# A nanobody against a Sel1 repeat protein, swap by swap

The starting design is a nanobody that sits with all three CDRs against a mostly helical surface of its target, a Sel1 repeat family protein from Pseudomonadota. Every structure and binding outcome described here is computed rather than measured.

Target sequence: MVDQLNEKKAFLTWEKSVVSLKTDARQGSARAQRLLAMRYLRGRGVPKDETIAFYWMQLAAQQNFALAHRSLGELYENGSGIALDMTLAGHWYRLAAEQGDPIAKKHLQRLAQPNT

Starting nanobody: EVQLLESGGGEVQPGGSLRLSCAASGFTFRFNLTSWYRQAPGKQREWVSTIDFDGYTEYAESVKGRFTISRDNAKNTLYLQMSSLRAEDTAVYYCAKAEKPIIRIEDFRKSPVYWGQGTLVTVKP

The two are predicted to dock like this:
Amino acid sequence: MVDQLNEKKAFLTWEKSVVSLKTDARQGSARAQRLLAMRYLRGRGVPKDETIAFYWMQLAAQQNFALAHRSLGELYENGSGIALDMTLAGHWYRLAAEQGDPIAKKHLQRLAQPNT
Amino acid sequence: EVQLLESGGGEVQPGGSLRLSCAASGFTFRFNLTSWYRQAPGKQREWVSTIDFDGYTEYAESVKGRFTISRDNAKNTLYLQMSSLRAEDTAVYYCAKAEKPIIRIEDFRKSPVYWGQGTLVTVKP
């Protein structure tokens, strides 16, 4: 009983925050666009939809937002909402790394290693 | 090539209903902002309604509550359900798609678009 009540509370909280994220994302906030994309990747407050997630992330990435560049790279690497493309993943990771994103730097190092 | 083909226009009595369709091809339909515009005789083309890829809708004040925009991504088709039609709704209705991605939805109306050929709606006096 308590676990089901906690799950209902969490879902309702996610729904409320998604409404705010959608408003901000439609007004051009790159941060809101990325956060909304992540909600769609996980189905938090919205039904899971990796395709919608990809397009919100793409809008965020067009605004020179390093976290969105890295996240878009991850979508291409995983084939999430878009066909897998390791060349594009590397390109987006490089853009994020050039802005100082340490996780993107680690991704580039990993992709450069031969199978070990 | 981008193609937008409107259909469903015709003659209707005041207070009547019509459903317009726009068959789209040559682009990734699901991921584009798409709109309806209309042009009455002797007037400039005016915006009617927009739907984004995430299902958010906006309407011109003159059609709010009477028109409903929707889309069917499996059929690559945009719809406009028109009800409570009035004589001033008489126009050629056009489907439109932005040429470039739109970061802010309100900027669609300021952006270049691809147009369909239009479908005529005539509301009898």

Numbering runs sequentially along each chain, without an antibody scheme. In CDR1, Arg30 forms a salt bridge with target Asp49, and Phe31 rests on target Thr51 and Tyr55. In CDR2, Phe53 lies across target Tyr55, Trp56 and Leu59, while Asp54 pairs with target Lys22 and hydrogen-bonds to target Tyr40 and Trp56. CDR3 runs past target Gln27, Gly28, Gln33 and Gln63. CDR2 and CDR3 converge on target Arg26, which meets binder Asp52, Tyr56 and Ile105.

Each candidate is built on the current lead, the best design so far, and its swaps carry forward only if it takes that place.

## CDR3 and the aromatic contacts

The first candidate is I102L/R104S. Binder Ile102 grazes target Leu59, and binder Arg104 lies against target Gln27 and Gly28. Should these swaps be adopted, the target is predicted to be held more weakly. The variant cannot be placed reliably, so there are no new contacts to inspect. Serine may be too short to cover the surface that arginine reaches, though the leucine could also contribute.

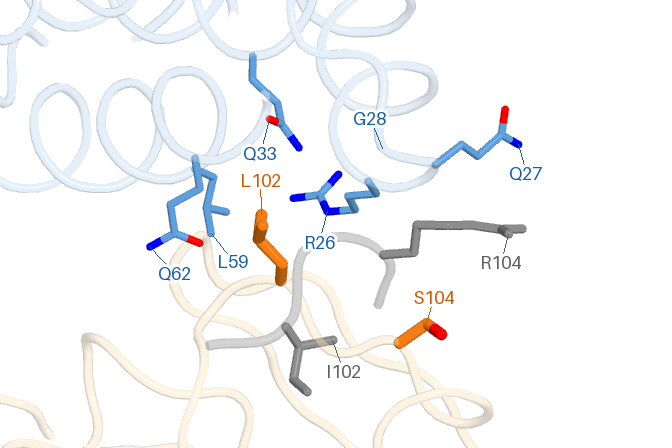
R104S and I102L laid onto the earlier pose near target Gln27, Gly28 and Leu59, with old side chains gray, new ones orange and target residues blue. Dashes in these pictures mark polar contacts in a single prediction; the text follows the consensus of the predictions, so the two can differ.

Next comes F31W/D52Y/P101Y. Binder Phe31 rests on target Thr51 and Tyr55, Asp52 pairs with target Arg26, and Pro101 brushes target Leu59 and Gln62. These swaps in the binder greatly weaken predicted binding, and no dependable pose emerges. All three add bulk, and tyrosine cannot supply Asp52's charge, so crowding and a lost salt bridge are both plausible causes.

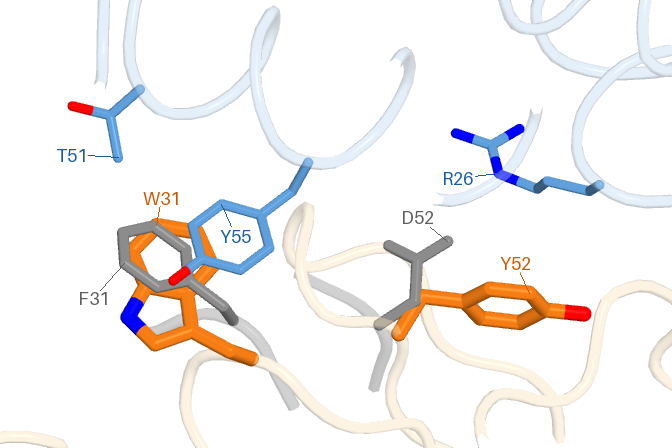
F31W and D52Y beside target Arg26, Thr51 and Tyr55.

R30F/Y56D replaces the arginine that meets target Asp49 and Thr51, and the tyrosine that leans on target Arg26. In this variant, modelled recognition of the target is far poorer. Its placement is uncertain, but the chemistry suggests a reason: phenylalanine cannot pair with an acid, and aspartate offers arginine no flat face to lie against.

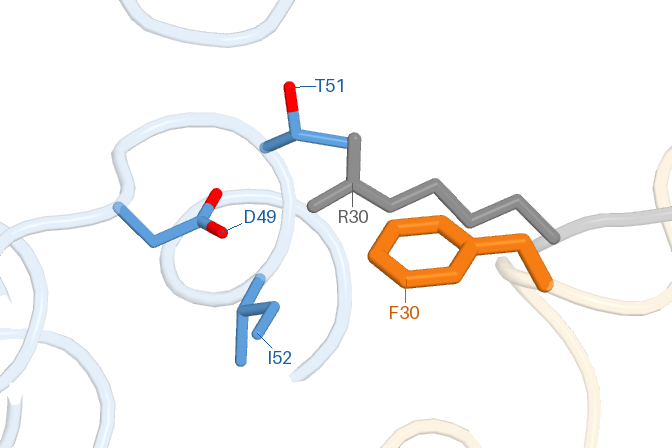
R30F with target Asp49, Thr51 and Ile52.

Y56W/R104Q enlarges the ring on target Arg26 and neutralizes the side chain along target Gln27 and Gly28. Computed against the current lead, the outcome is negative for binding. Binder Trp56 still covers target Arg26, Gln104 hydrogen-bonds to target Gln33 and the backbone of target Leu59, and Ile102 settles on target Gln58 and Leu59. However, binder Ile103 loses its backbone bond to target Gln33 and its contact with target Gln63, and Ile105 loses its backbone bond to target Arg26. CDR3 seems to have shifted, gaining less than it gives up.

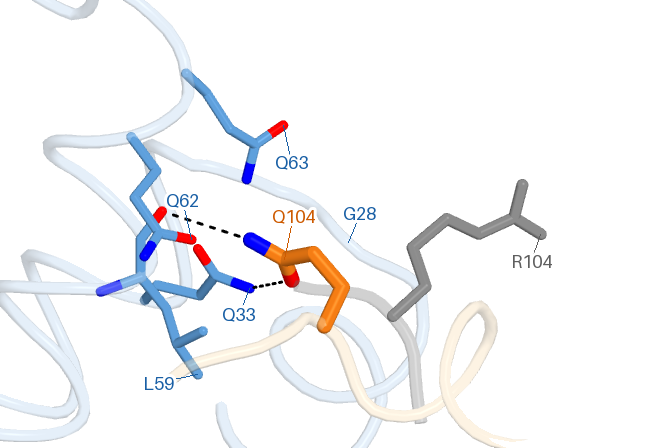
R104Q near target Gln33 and Leu59, with the old binder laid onto the new pose.

In F53Y/D54E/I102N, the swaps fall on the ring spanning target Tyr55, Trp56 and Leu59, the acid held by target Lys22, Tyr40 and Trp56, and the isoleucine skimming target Leu59. Against the current lead, they are predicted to leave a much poorer binder, with no well-defined pose. Glutamate's extra carbon could push the carboxylate past its partners, although the polar groups added at the other positions may matter too.

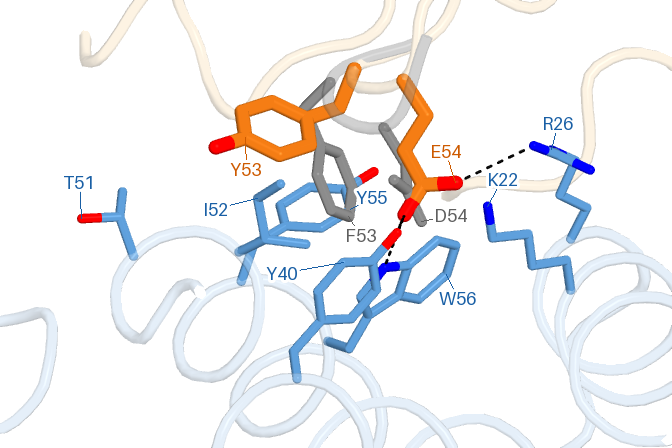
D54E and F53Y among target Lys22, Tyr40, Tyr55 and Trp56.

## Around target Arg26 and behind the loops

L33I/E106L changes binder residues that have no persistent contact with the target. Should it be adopted, the target is expected to be held more tightly, and it becomes the current lead. Ile33 stays out of the interface, but Leu106 lies against target Arg26 and Gln27 and makes a main-chain hydrogen bond with that arginine's backbone. Binder Asp54 gains a backbone bond to target Arg26, Arg104 bonds to the backbone of target Gln27, and Ile105 reaches target Trp56. Leucine probably suits the aliphatic stems of arginine and glutamine and helps seat CDR3, though its effect is not separated from Ile33's.

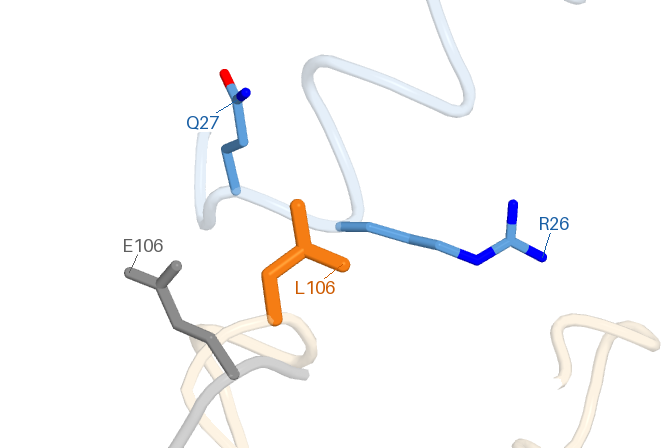
E106L beside target Arg26 and Gln27.

D52G/D54G/P101I alters binder Asp52, paired with target Arg26; Asp54, bonded to target Arg26, Tyr40 and Trp56; and Pro101, now against target Gln62. Together the swaps sharply weaken computed binding, and the complex has no trustworthy arrangement. Glycines remove the carboxylates and probably loosen CDR2, while losing proline may loosen CDR3.

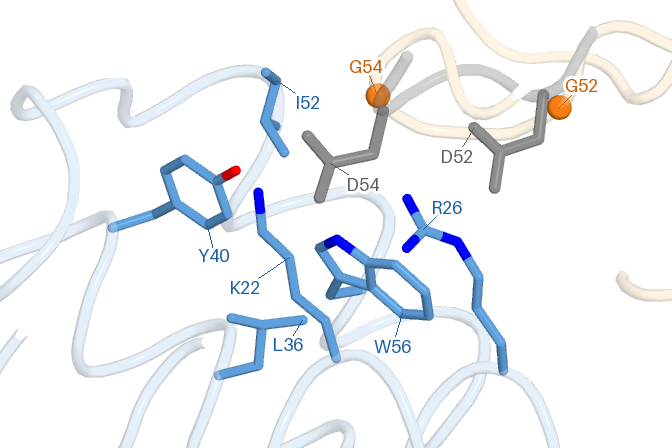
D54G and D52G laid onto the earlier pose, near target Arg26, Tyr40 and Trp56.

With N32S/S111A, neither original binder residue touches the target consistently. In this variant, predicted recognition is better, so both swaps join the current lead. The new residues make no lasting contact either, and the contacts do not explain the gain.

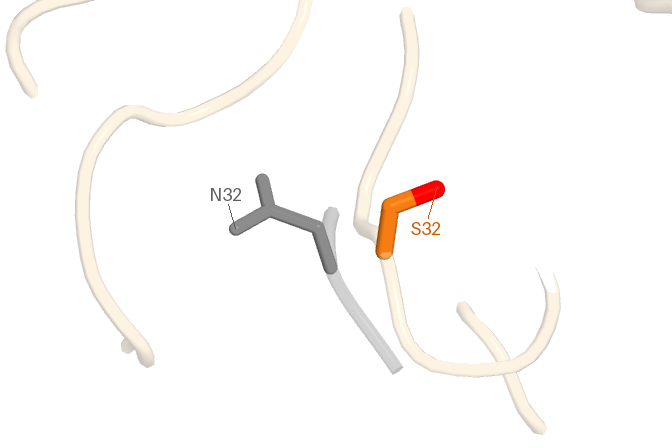
N32S, with no target residue close enough to draw.

D52Q/D54I replaces the acid paired with target Arg26 and the acid that bonds to target Arg26, Tyr40 and Trp56 and now also touches target Ile52. Computed against the current lead, the result is strongly negative for binding, with no reliable pose. Glutamine lacks the charge for a salt bridge and isoleucine's side chain cannot accept hydrogen bonds, which suggests that filling this space is not enough.

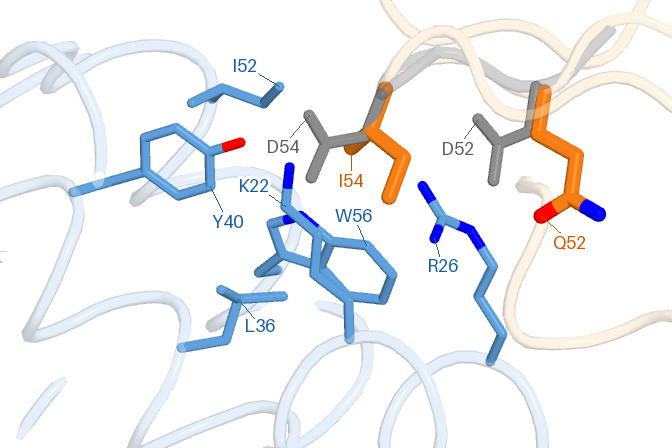
D54I and D52Q laid onto the earlier pose, near target Arg26, Tyr40, Ile52 and Trp56.

## CDR3 and its neighbors

T34V/A98V/I103V introduces three valines. Binder Thr34 and Ala98 have no regular target partner, while Ile103 touches target Gln63 and bonds through its backbone to target Gln33. Against the current lead, this is predicted to give a better binder, and all three swaps are kept. Val103 retains those contacts and adds target Gln62; the other valines stay off the target. A snugger fit at 103 or better support beneath the loops could be responsible.

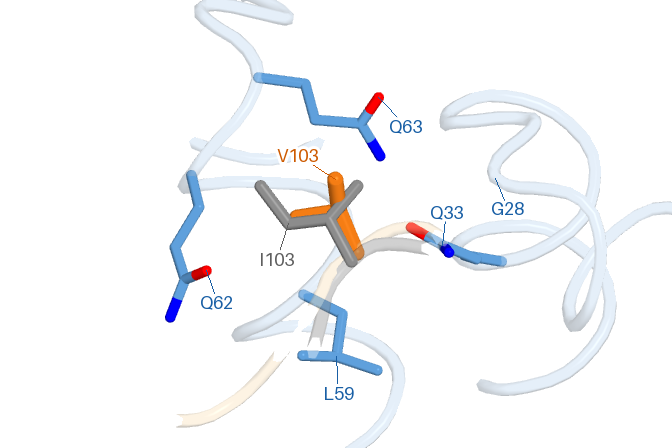
I103V with target Gln33, Gln62 and Gln63.

R104L/I105W acts on binder Arg104, against target Gln27, and Ile105, which touches target Arg26 and Trp56 and bonds main chain to main chain with that arginine. Should these swaps be adopted, the modelled hold on the target will be far weaker. Neither new residue stays in contact. Binder Phe31 trades target Thr51 for Leu59, Arg30 loses its salt bridge, and Asp54 loses its backbone bond to target Arg26. Such distant changes suggest that the whole binder shifts, perhaps because tryptophan does not fit.

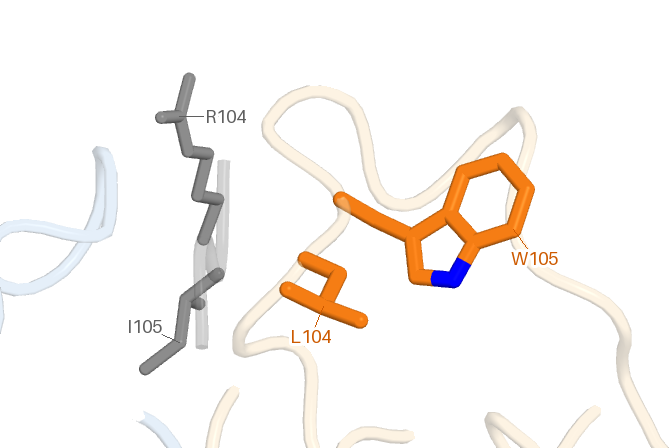
I105W and R104L, with the old binder laid onto the new pose and no target residue close enough to draw.

Y56D/R104Q combines swaps seen earlier in other company, at the ring on target Arg26 and the arginine on target Gln27. The pair greatly weakens predicted binding and leaves the placement unresolved. Losing the ring while disturbing CDR3 could undermine the grip on target Arg26 from both sides, but neither swap is tested alone.

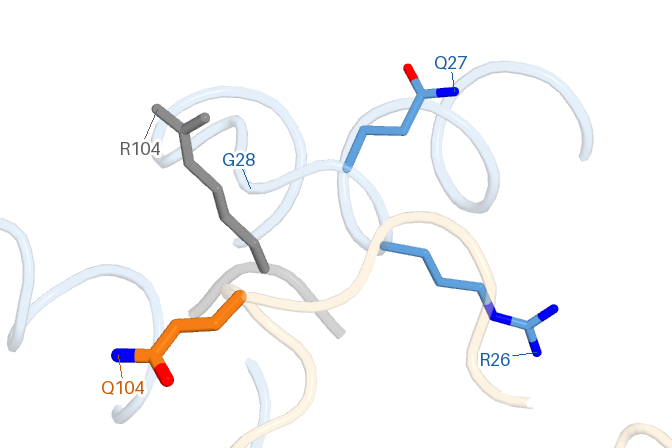
R104Q near target Arg26, Gln27 and Gly28.

P101L/I105Q replaces the proline at the fringe of target Tyr55, Leu59 and Gln62, and the isoleucine against target Arg26 and Trp56. In this variant, computed recognition is much poorer. Binder Leu101 does settle on target Leu59, but Gln105 only grazes target Arg26. The backbone bonds from binder Asp54 and Leu106 to that arginine disappear, as does Val103's to target Gln33. A compact hydrophobic side chain at 105 may keep this network aligned, possibly helped by proline's stiffness.

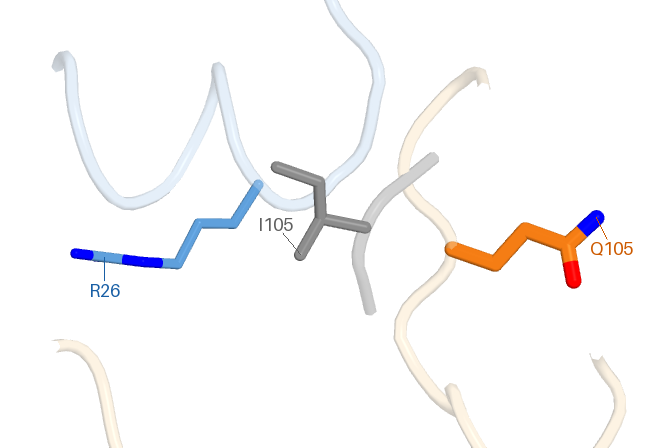
I105Q beside target Arg26, with the old binder laid onto the new pose.

## Between target Arg26 and Tyr55

Y56V/P101G trims both the tyrosine on target Arg26 and that same lightly engaged proline. Computed against the current lead, the outcome is heavily negative for binding. Binder Val56 still touches the arginine, and Gly101 skims target Tyr55. Binder Glu58 even gains a salt bridge to target Arg26 and Leu106 reaches target Gln27, but Asp54 loses its backbone bond. The additions presumably cannot offset a smaller surface at 56 or a more flexible CDR3.

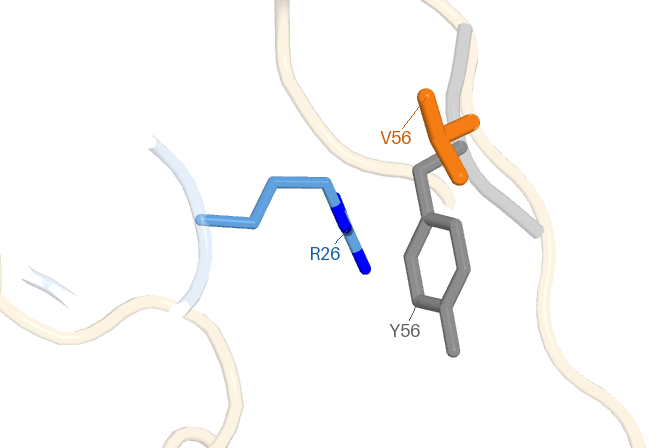
Y56V beside target Arg26.

D52T/P101N changes the acid paired with target Arg26 and the proline near target Tyr55, Leu59 and Gln62. Against the current lead, it is predicted to leave a poorer binder. Binder Asn101 rests on target Tyr55 and hydrogen-bonds to it, and Phe31's backbone bonds there too, but Thr52 disengages. Binder Asp54 now forms a salt bridge with target Arg26, giving up its backbone bond there and its hold on target Tyr40. It looks as though one acid covers for the other at the cost of its own contacts.

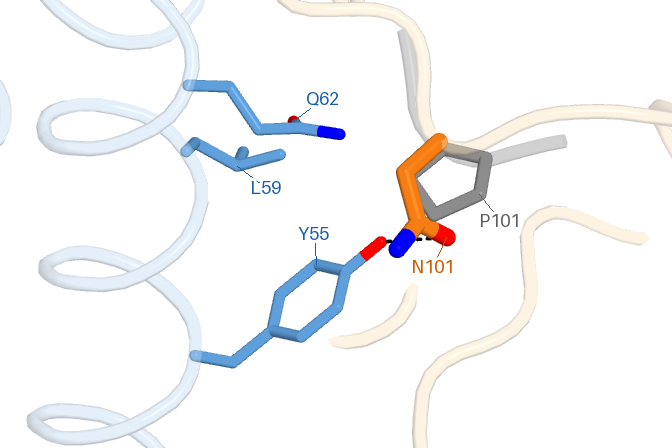
P101N with target Tyr55, Leu59 and Gln62.

F31W/Y56F exchanges ring for ring, one on target Thr51 and Tyr55, the other on target Arg26. Should it be adopted, the target is expected to be held about equally tightly, so the current lead stands. Binder Trp31 lies on target Tyr55 and Gln58, and Phe56 still covers target Arg26. Unless opposing effects cancel, position 31 has room for a larger ring and the hydroxyl at 56 is dispensable.

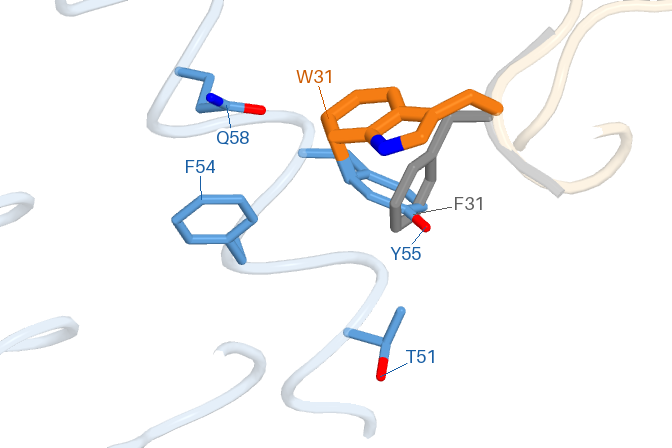
F31W near target Thr51, Tyr55 and Gln58.

## The interface as a whole

The best design carries N32S/L33I/T34V/A98V/I103V/E106L/S111A. It is predicted to bind far better than the start, with moderate confidence in the modelled interface.

Final nanobody: EVQLLESGGGEVQPGGSLRLSCAASGFTFRFSIVSWYRQAPGKQREWVSTIDFDGYTEYAESVKGRFTISRDNAKNTLYLQMSSLRAEDTAVYYCAKVEKPIVRILDFRKAPVYWGQGTLVTVKP

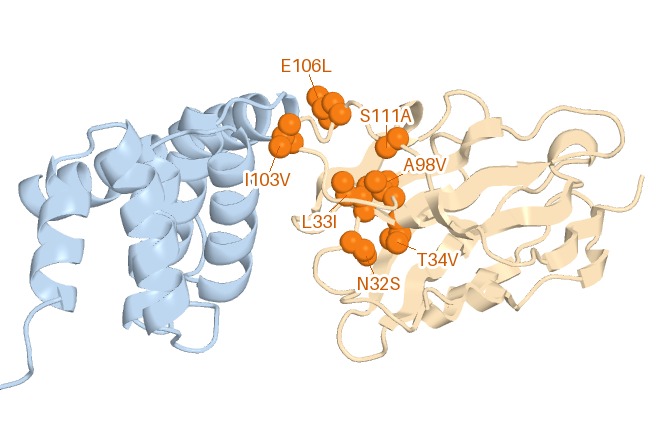
The final complex, with the target pale blue, the binder pale orange and side chains that differ from the start as orange spheres.

The predictions favor a binder that surrounds target Arg26, using aspartate at 52 for the salt bridge, tyrosine or phenylalanine at 56 for cover, and aliphatic Ile105 and Leu106 with their backbones bonded to the arginine's. They also favor the short acid Asp54 facing target Tyr40 and Trp56, aromatics at binder 31 and 53 along target Tyr55, and Arg30 opposite target Asp49. In CDR3, the preferred combination keeps Pro101, Arg104 and a small branched residue at 103 whose backbone reaches target Gln33.

Because the swaps come in groups, these preferences remain inferences. The predictions argue against removing the CDR2 acids, replacing Pro101, putting a bulky or polar side chain at 105, or gaining side-chain contacts at the expense of backbone hydrogen bonds. They favor keeping the central contacts and adjusting the residues beside and behind them.